# A nanobody against a VRR-NUC domain-containing protein

The surface covered by this nanobody belongs to a VRR-NUC domain-containing protein from Spirochaetia. It comprises one face of a helix, rich in basic and polar side chains, together with neighbouring strands and loops.

Target sequence: MEASFEGFTEEQKEEYKRCARLVHQAFLRAEPISGGFRLYLNAGRPSTDAPVSQVDGRTDFLLTKQDLQSFARLEMKACPFLTLTPAEKQETLILDMVESPEAQGFLQSHLKSYGYL

Starting nanobody: ELQLVESGGGLVQAGGSLTVSCAASGFQFRLFEMGWSRQAPGKERELVAGITKDGSTNYADTVKGRFTISRDNAKNTLYLQMNSLKPEDTAMYYCARIVTYPFDPSKFSFYWGQGTQVTVSG

The two are predicted to dock like this:
Amino acid sequence: MEASFEGFTEEQKEEYKRCARLVHQAFLRAEPISGGFRLYLNAGRPSTDAPVSQVDGRTDFLLTKQDLQSFARLEMKACPFLTLTPAEKQETLILDMVESPEAQGFLQSHLKSYGYL
Amino acid sequence: ELQLVESGGGLVQAGGSLTVSCAASGFQFRLFEMGWSRQAPGKERELVAGITKDGSTNYADTVKGRFTISRDNAKNTLYLQMNSLKPEDTAMYYCARIVTYPFDPSKFSFYWGQGTQVTVSG
Repeated sequence: MEASFEGFTEEQKEEYKRCARLVHQAFLRAEPISGGFRLYLNAGRPSTDAPVSQVDGRTDFLLTKQDLQSFARLEMKACPFLTLTPAEKQETLILDMVESPEAQGFLQSHLKSYGYL
Repeated sequence: ELQLVESGGGLVQAGGSLTVSCAASGFQFRLFEMGWSRQAPGKERELVAGITKDGSTNYADTVKGRFTISRDNAKNTLYLQMNSLKPEDTAMYYCARIVTYPFDPSKFSFYWGQGTQVTVSG
């Protein structure tokens, strides 16, 4: 099983890259769940006394639930063997990632390649 | 919930040594590249030391051979041992969590703590 970007418009590829960067920046930890993994993602705006992230020397961009929903839709388009379910819990965004039985092992490798495991 | 809290800064005489520490919480510390940056008055912040998740280190030329970065993944703690300190090392020292992007390896993002002041007199 592999990701496929066939059929993505250029706009969809750019939106995917934008959302993927936000998810990657927000990543805190992963834990196993039945059939996959749950990602915990930072959604809070930093206070004046909190650490601040930067991309290309700019101030931090915060992952919104809408951004996470866009990421999930585009990721499932690229990987139809995955089910991605965004959720919000207190001030933390959560992404549950479940793979089909035919794709078993894809998420382990995929998340390892991004440094989430 | 993400926190980086630096400690151990202070006043030290030139030629002296000092260790600063960073307590990390709210993320899987072992999965991230970490580093130390510093900012002297009127200067831009610079990354002086980095350490990968598997322990490989890198240093700015200005501190190479004098500074040692290390990590303790069991304690979620990052260290910077500074030896042979010079007045030019005077700066606010910041713990940094470094995020790289597989999609764009030329880009980085950083999370910084509030810093700990190191002042080298002499």

All structures are modelled, and all effects on binding are computed rather than measured. Numbering is sequential along each chain and follows no antibody scheme.

In the starting model, the nanobody's CDR1 lies along target F27 to A30, while CDR3 spans the target helix around R21 and H24 and the loop at V55 and D56. Each round modifies the best design so far, called the current lead, and is judged against it.

## Round 1: K53H/R97S

K53H/R97S underperforms in silico. Binder K53, in CDR2, only grazes target G115, whereas R97, in CDR3, hydrogen-bonds to the backbone of target Q25 and F27. Serine is probably too short to do the same, but the variant cannot be placed reliably, and neither change is tested alone.

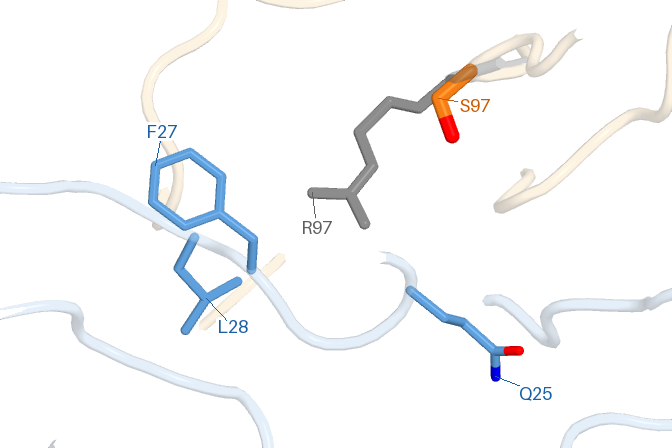
R97S, overlaid on the earlier pose near target Q25, F27 and L28, with the old side chain gray, the new one orange and target residues blue. Each close-up shows one of several predicted models, with close polar atoms joined by dashes; the text follows the consensus of the predictions, so the two can differ.

## Round 2: Y101R

Y101R is predicted to be deleterious. The CDR3 tyrosine rests against target R21 and H24. No dependable pose emerges for the arginine variant, although repulsion from target R21 is a plausible cause of the decline.

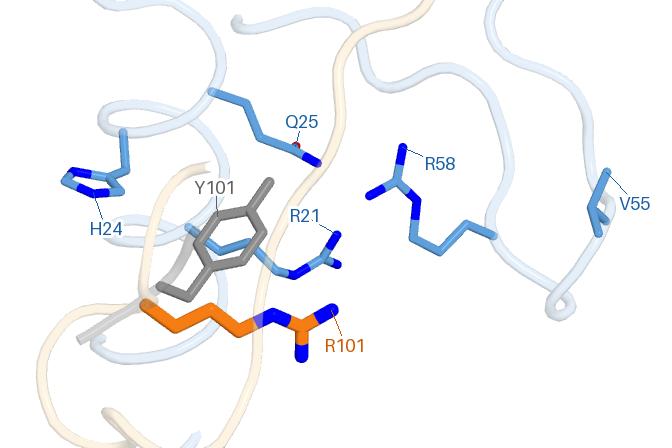
Y101R beside target R21, H24 and Q25.

## Round 3: Q28F/S109N/Y111N

With Q28F/S109N/Y111N, the nanobody underperforms in silico. Binder Q28 pairs its backbone with target L28, leans on R29 and hydrogen-bonds to the A30 backbone. In CDR3, S109 meets target V55, while Y111 contacts target S53 and bonds to the Q25 backbone. Phenylalanine lacks glutamine's polar tip and asparagine lacks tyrosine's reach, but the variant's placement is uncertain and no single change can be blamed.

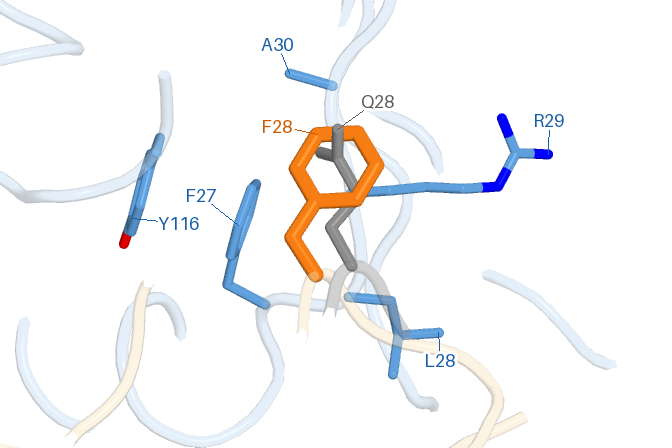
Q28F near target L28, R29 and A30.

## Round 4: R97G/T100P

The predicted effect of R97G/T100P is deleterious. Glycine removes the CDR3 side chain that bonds to target Q25 and F27. Binder T100 makes a backbone hydrogen bond to target H24, which proline, rigid and lacking an amide hydrogen, could disturb. The model settles on no clear arrangement.

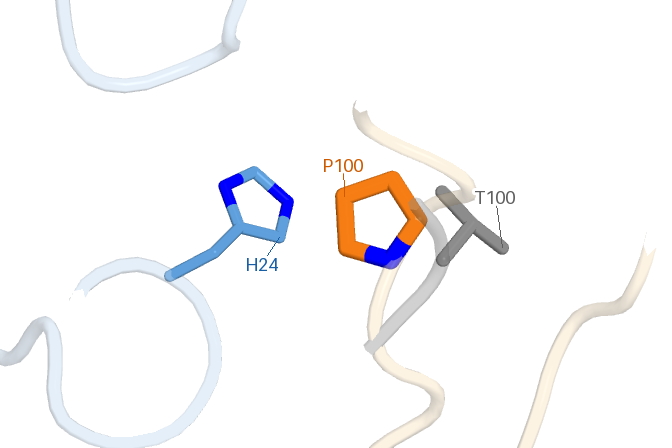
T100P, superimposed on the earlier pose beside target H24.

## Round 5: L31W/S109D

L31W/S109D also underperforms in silico. Binder L31, in CDR1, nestles against target F27 and Y116, where tryptophan may be too bulky. Aspartate at binder position 109 would bring a negative charge next to nonpolar target V55 and near D56. Without a trustworthy pose, both explanations remain conjecture.

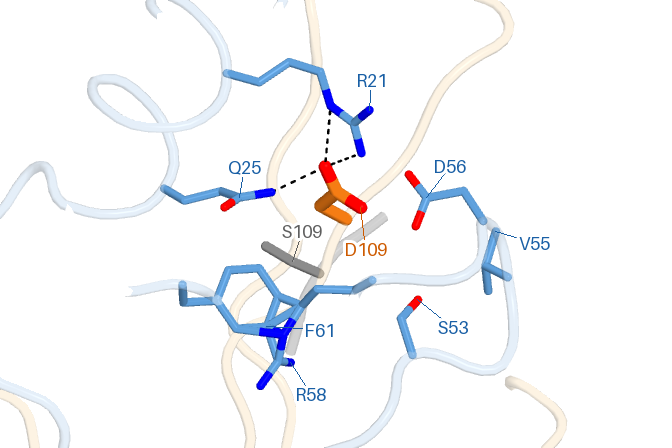
S109D near target S53, V55 and D56.

## Round 6: G26P/F32W/P102L

Together, G26P/F32W/P102L are predicted to be deleterious. In CDR1, G26 brushes target L28 and F32 lies against target F27; in CDR3, P102 contacts target H24 and Y114. Adding one proline and removing another may reshape both loops, and tryptophan needs more room. The new contacts are unresolved, and the starting design remains the current lead.

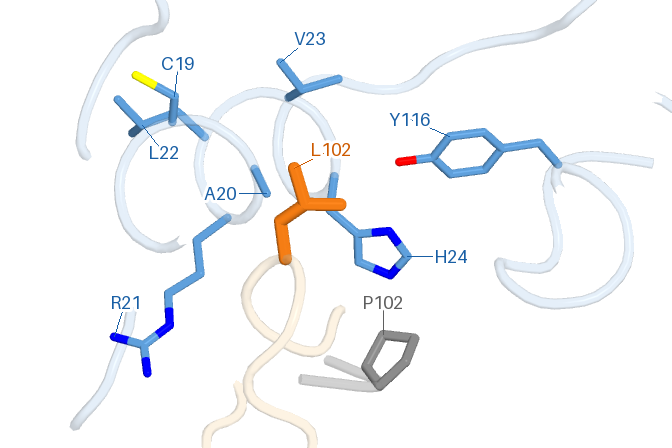
P102L, laid onto the earlier pose near target A20, R21 and H24.

## Round 7: Q28T/F103E

Q28T/F103E outperforms the starting design in silico and becomes the current lead. Binder T28 keeps the backbone pairing with target L28 but gives up contact with R29 and A30. Binder F103 rests on target A20 and Y114, whereas E103 merely skims R21, and binder P102 loses target H24.

These losses do not explain the gain. Threonine's preference for extended backbone geometry may support the strand pairing, but its contribution is not isolated.

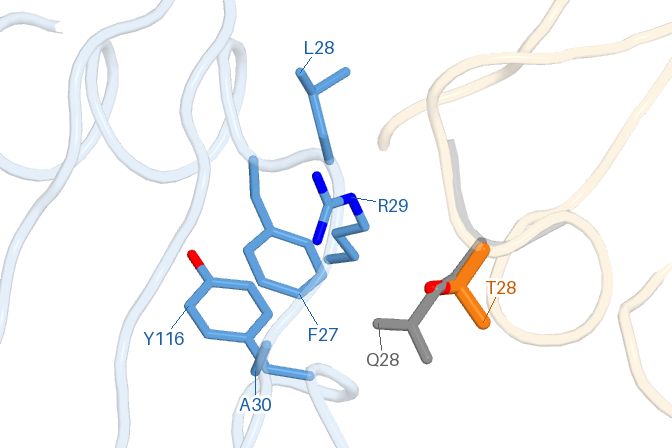
Q28T alongside target L28, R29 and A30.

## Round 8: Y101D/F110W/Y111Q

Y101D/F110W/Y111Q underperforms the current lead in silico. Binder D101 forms a salt bridge with target R21 but lacks the tyrosine's contacts with H24 and Q25. Binder W110 loses the phenylalanine's contact with target V55, and binder Q111 only brushes target Q25 and N42, without the former hydrogen bond to Q25. The nanobody shifts, and new contacts from its V99, P102 and F108 apparently fail to compensate.

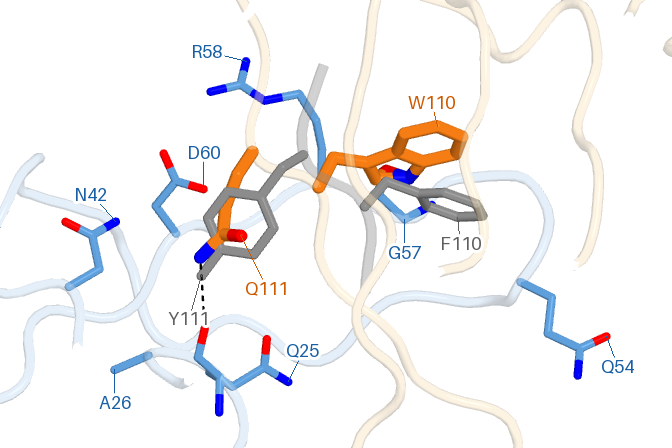
Y111Q and F110W with target Q25, N42, Q54 and G57.

## Round 9: Y101D

On its own, Y101D is predicted to be deleterious. The salt bridge to target R21 forms again, at the cost of the tyrosine's packing against H24 and hydrogen bond to Q25. Binder P102 regains target H24, but binder K107 and F110 stop resting on target R21 and V55, respectively. In this background, the charge pair seems not to repay those losses.

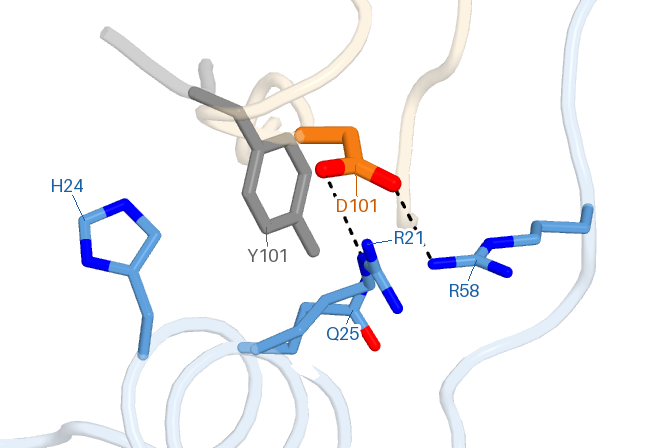
Y101D next to target R21, H24 and Q25.

## Round 10: N58S

N58S is predicted to be neutral and is not retained. Neither side chain at this CDR2 position makes lasting contact with the target, which probably explains the tolerance. Binder K107 loses its packing against target R21 without evident cost.

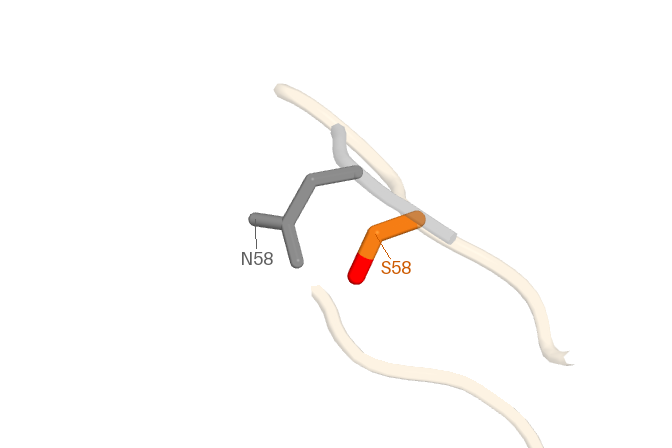
N58S, with no target residue close enough to be drawn.

## Round 11: K107R

K107R is predicted to be beneficial and joins the current lead. Both CDR3 side chains form a salt bridge with target D56 and lie against target R21 despite the like charge. Arginine also reaches target V55, so its broader head may add useful packing while preserving the charge pair.

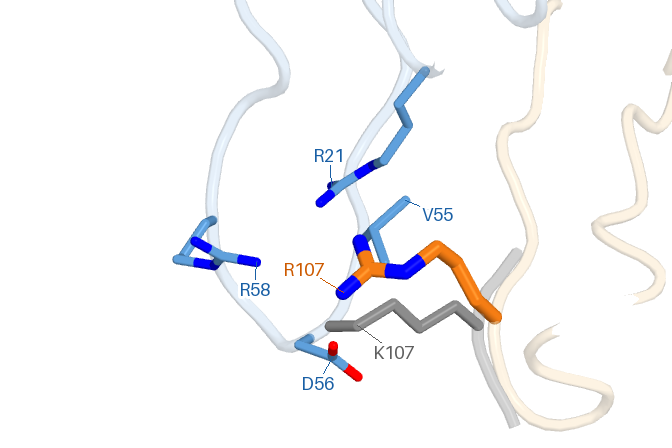
K107R among target R21, V55, D56 and R58.

## Round 12: V99T/Y101D/P102I

V99T/Y101D/P102I underperforms in silico by a wide margin. In the current lead, V99 lightly touches target H24 and Q25, Y101 lies on target R21 and H24, and P102 has no persistent contact. Removing both the aromatic ring and the proline's constraint may disorganize CDR3, though no reliable structure is available to show it.

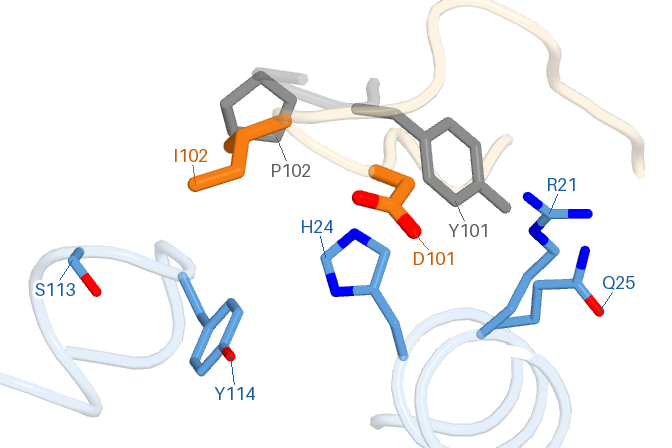
Y101D and P102I near target R21, H24 and Y114.

## Round 13: F108Y

The prediction for F108Y is neutral, so the current lead stands. Binder F108, in CDR3, has no stable partner on the target, and tyrosine just reaches target V55. Framework W112 gains contact with target A50, to no apparent advantage.

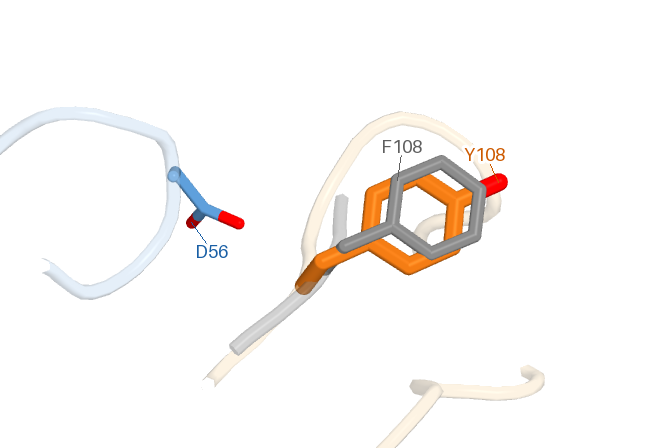
F108Y near target D56.

## Round 14: Y101D/E103F/R107K

Y101D/E103F/R107K outperforms the current lead in silico and replaces it. The pose shifts, with binder D101 forming a salt bridge to target R21 and the restored F103 lying across target K17, A20 and R21, where E103 has no steady contact. Binder P102 gains target R21 and H24, and binder L31 gains target L117. Binder K107, unlike the arginine, only grazes target D56.

This design differs from the round 9 variant only in having F103 for E103. Alongside D101, then, phenylalanine is favored, probably because it supplies the helix packing forfeited with the tyrosine.

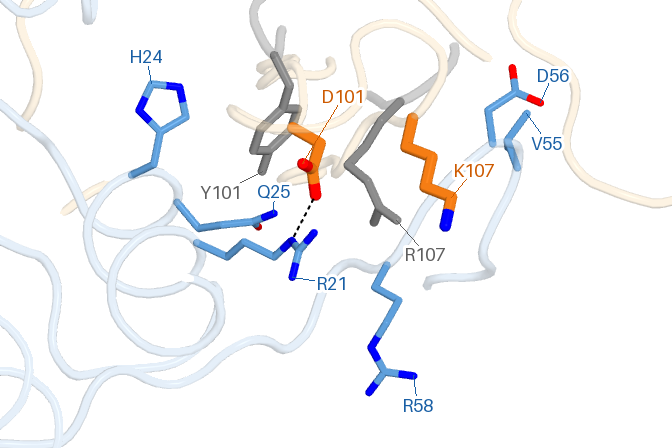
Y101D and R107K with target R21, H24, V55 and D56.

## Round 15: F110Y

F110Y performs on a par with the current lead in silico and is not kept. The CDR3 phenylalanine sits against target G57, while tyrosine makes only glancing contact with target V52 and S53. The G57 contact therefore appears dispensable.

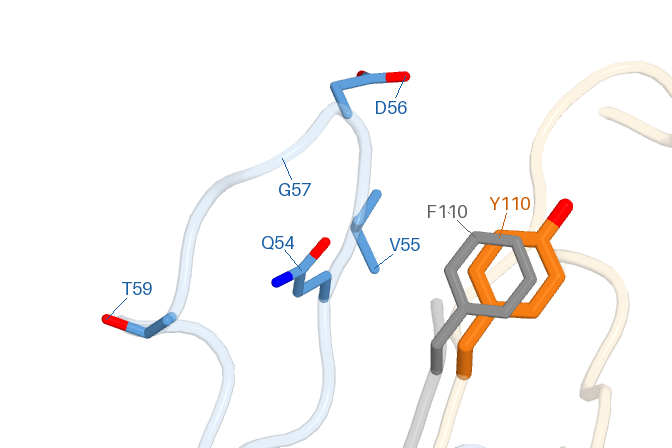
F110Y beside target Q54, V55 and G57.

## Round 16: T28N

T28N is predicted to be strongly deleterious. Both CDR1 residues pair backbone to backbone with target L28, so the contacts do not account for the drop. Asparagine favors strand geometry less than β-branched threonine does, and may hold that pairing less securely.

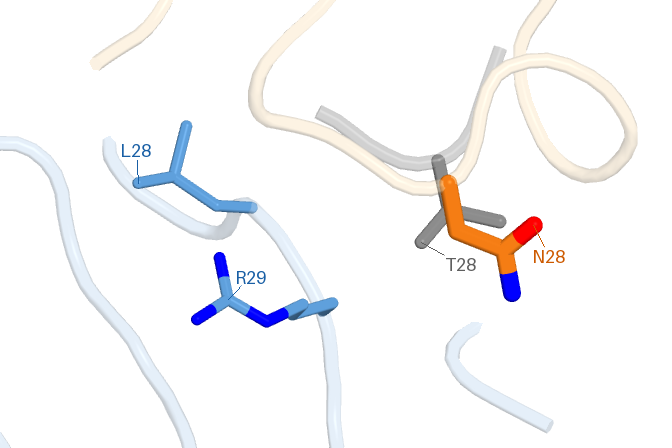
T28N next to target L28 and R29.

## What the target wants from a binder

The best design overall is that of round 14: ELQLVESGGGLVQAGGSLTVSCAASGFTFRLFEMGWSRQAPGKERELVAGITKDGSTNYADTVKGRFTISRDNAKNTLYLQMNSLKPEDTAMYYCARIVTDPFDPSKFSFYWGQGTQVTVSG

Its net changes are Q28T/Y101D, and it far outperforms the starting design in silico, with a moderately confident predicted interface.

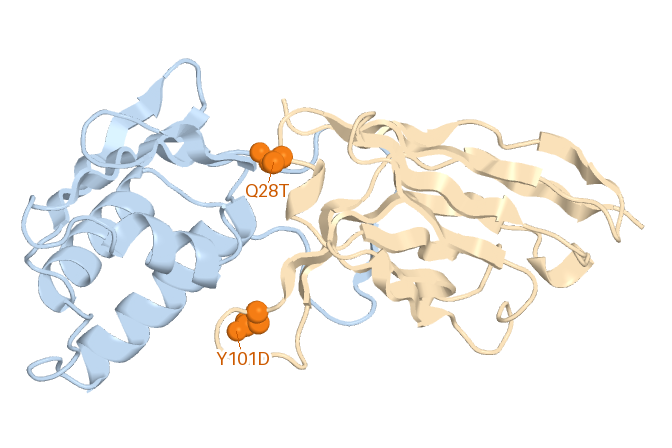
The whole final complex, with the target pale blue, the binder pale orange and the side chains changed by Q28T/Y101D as orange spheres.

At the target strand, the predictions favor backbone pairing with L28 from binder position 28, with threonine much preferred to asparagine. Nonpolar binder F27, L31 and F32 flank that pairing and cover target F27, L28, Y116 and L117.

At the helix, they favor binder D101 opposite target R21 when accompanied by F103, with P102 packing between them. Binder R97 and T100 hydrogen-bond to the target between H24 and F27, and binder Y111 reaches target P46 and S47. Variants replacing these three underperform, although each also carries other changes.

Arginine at binder position 107 is predicted to help in one background but is absent from the best design, and positions 58, 108 and 110 tolerate conservative changes. The predictions disfavor arginine at binder position 101, aspartate there combined with E103, and the tested combinations that add or remove loop prolines.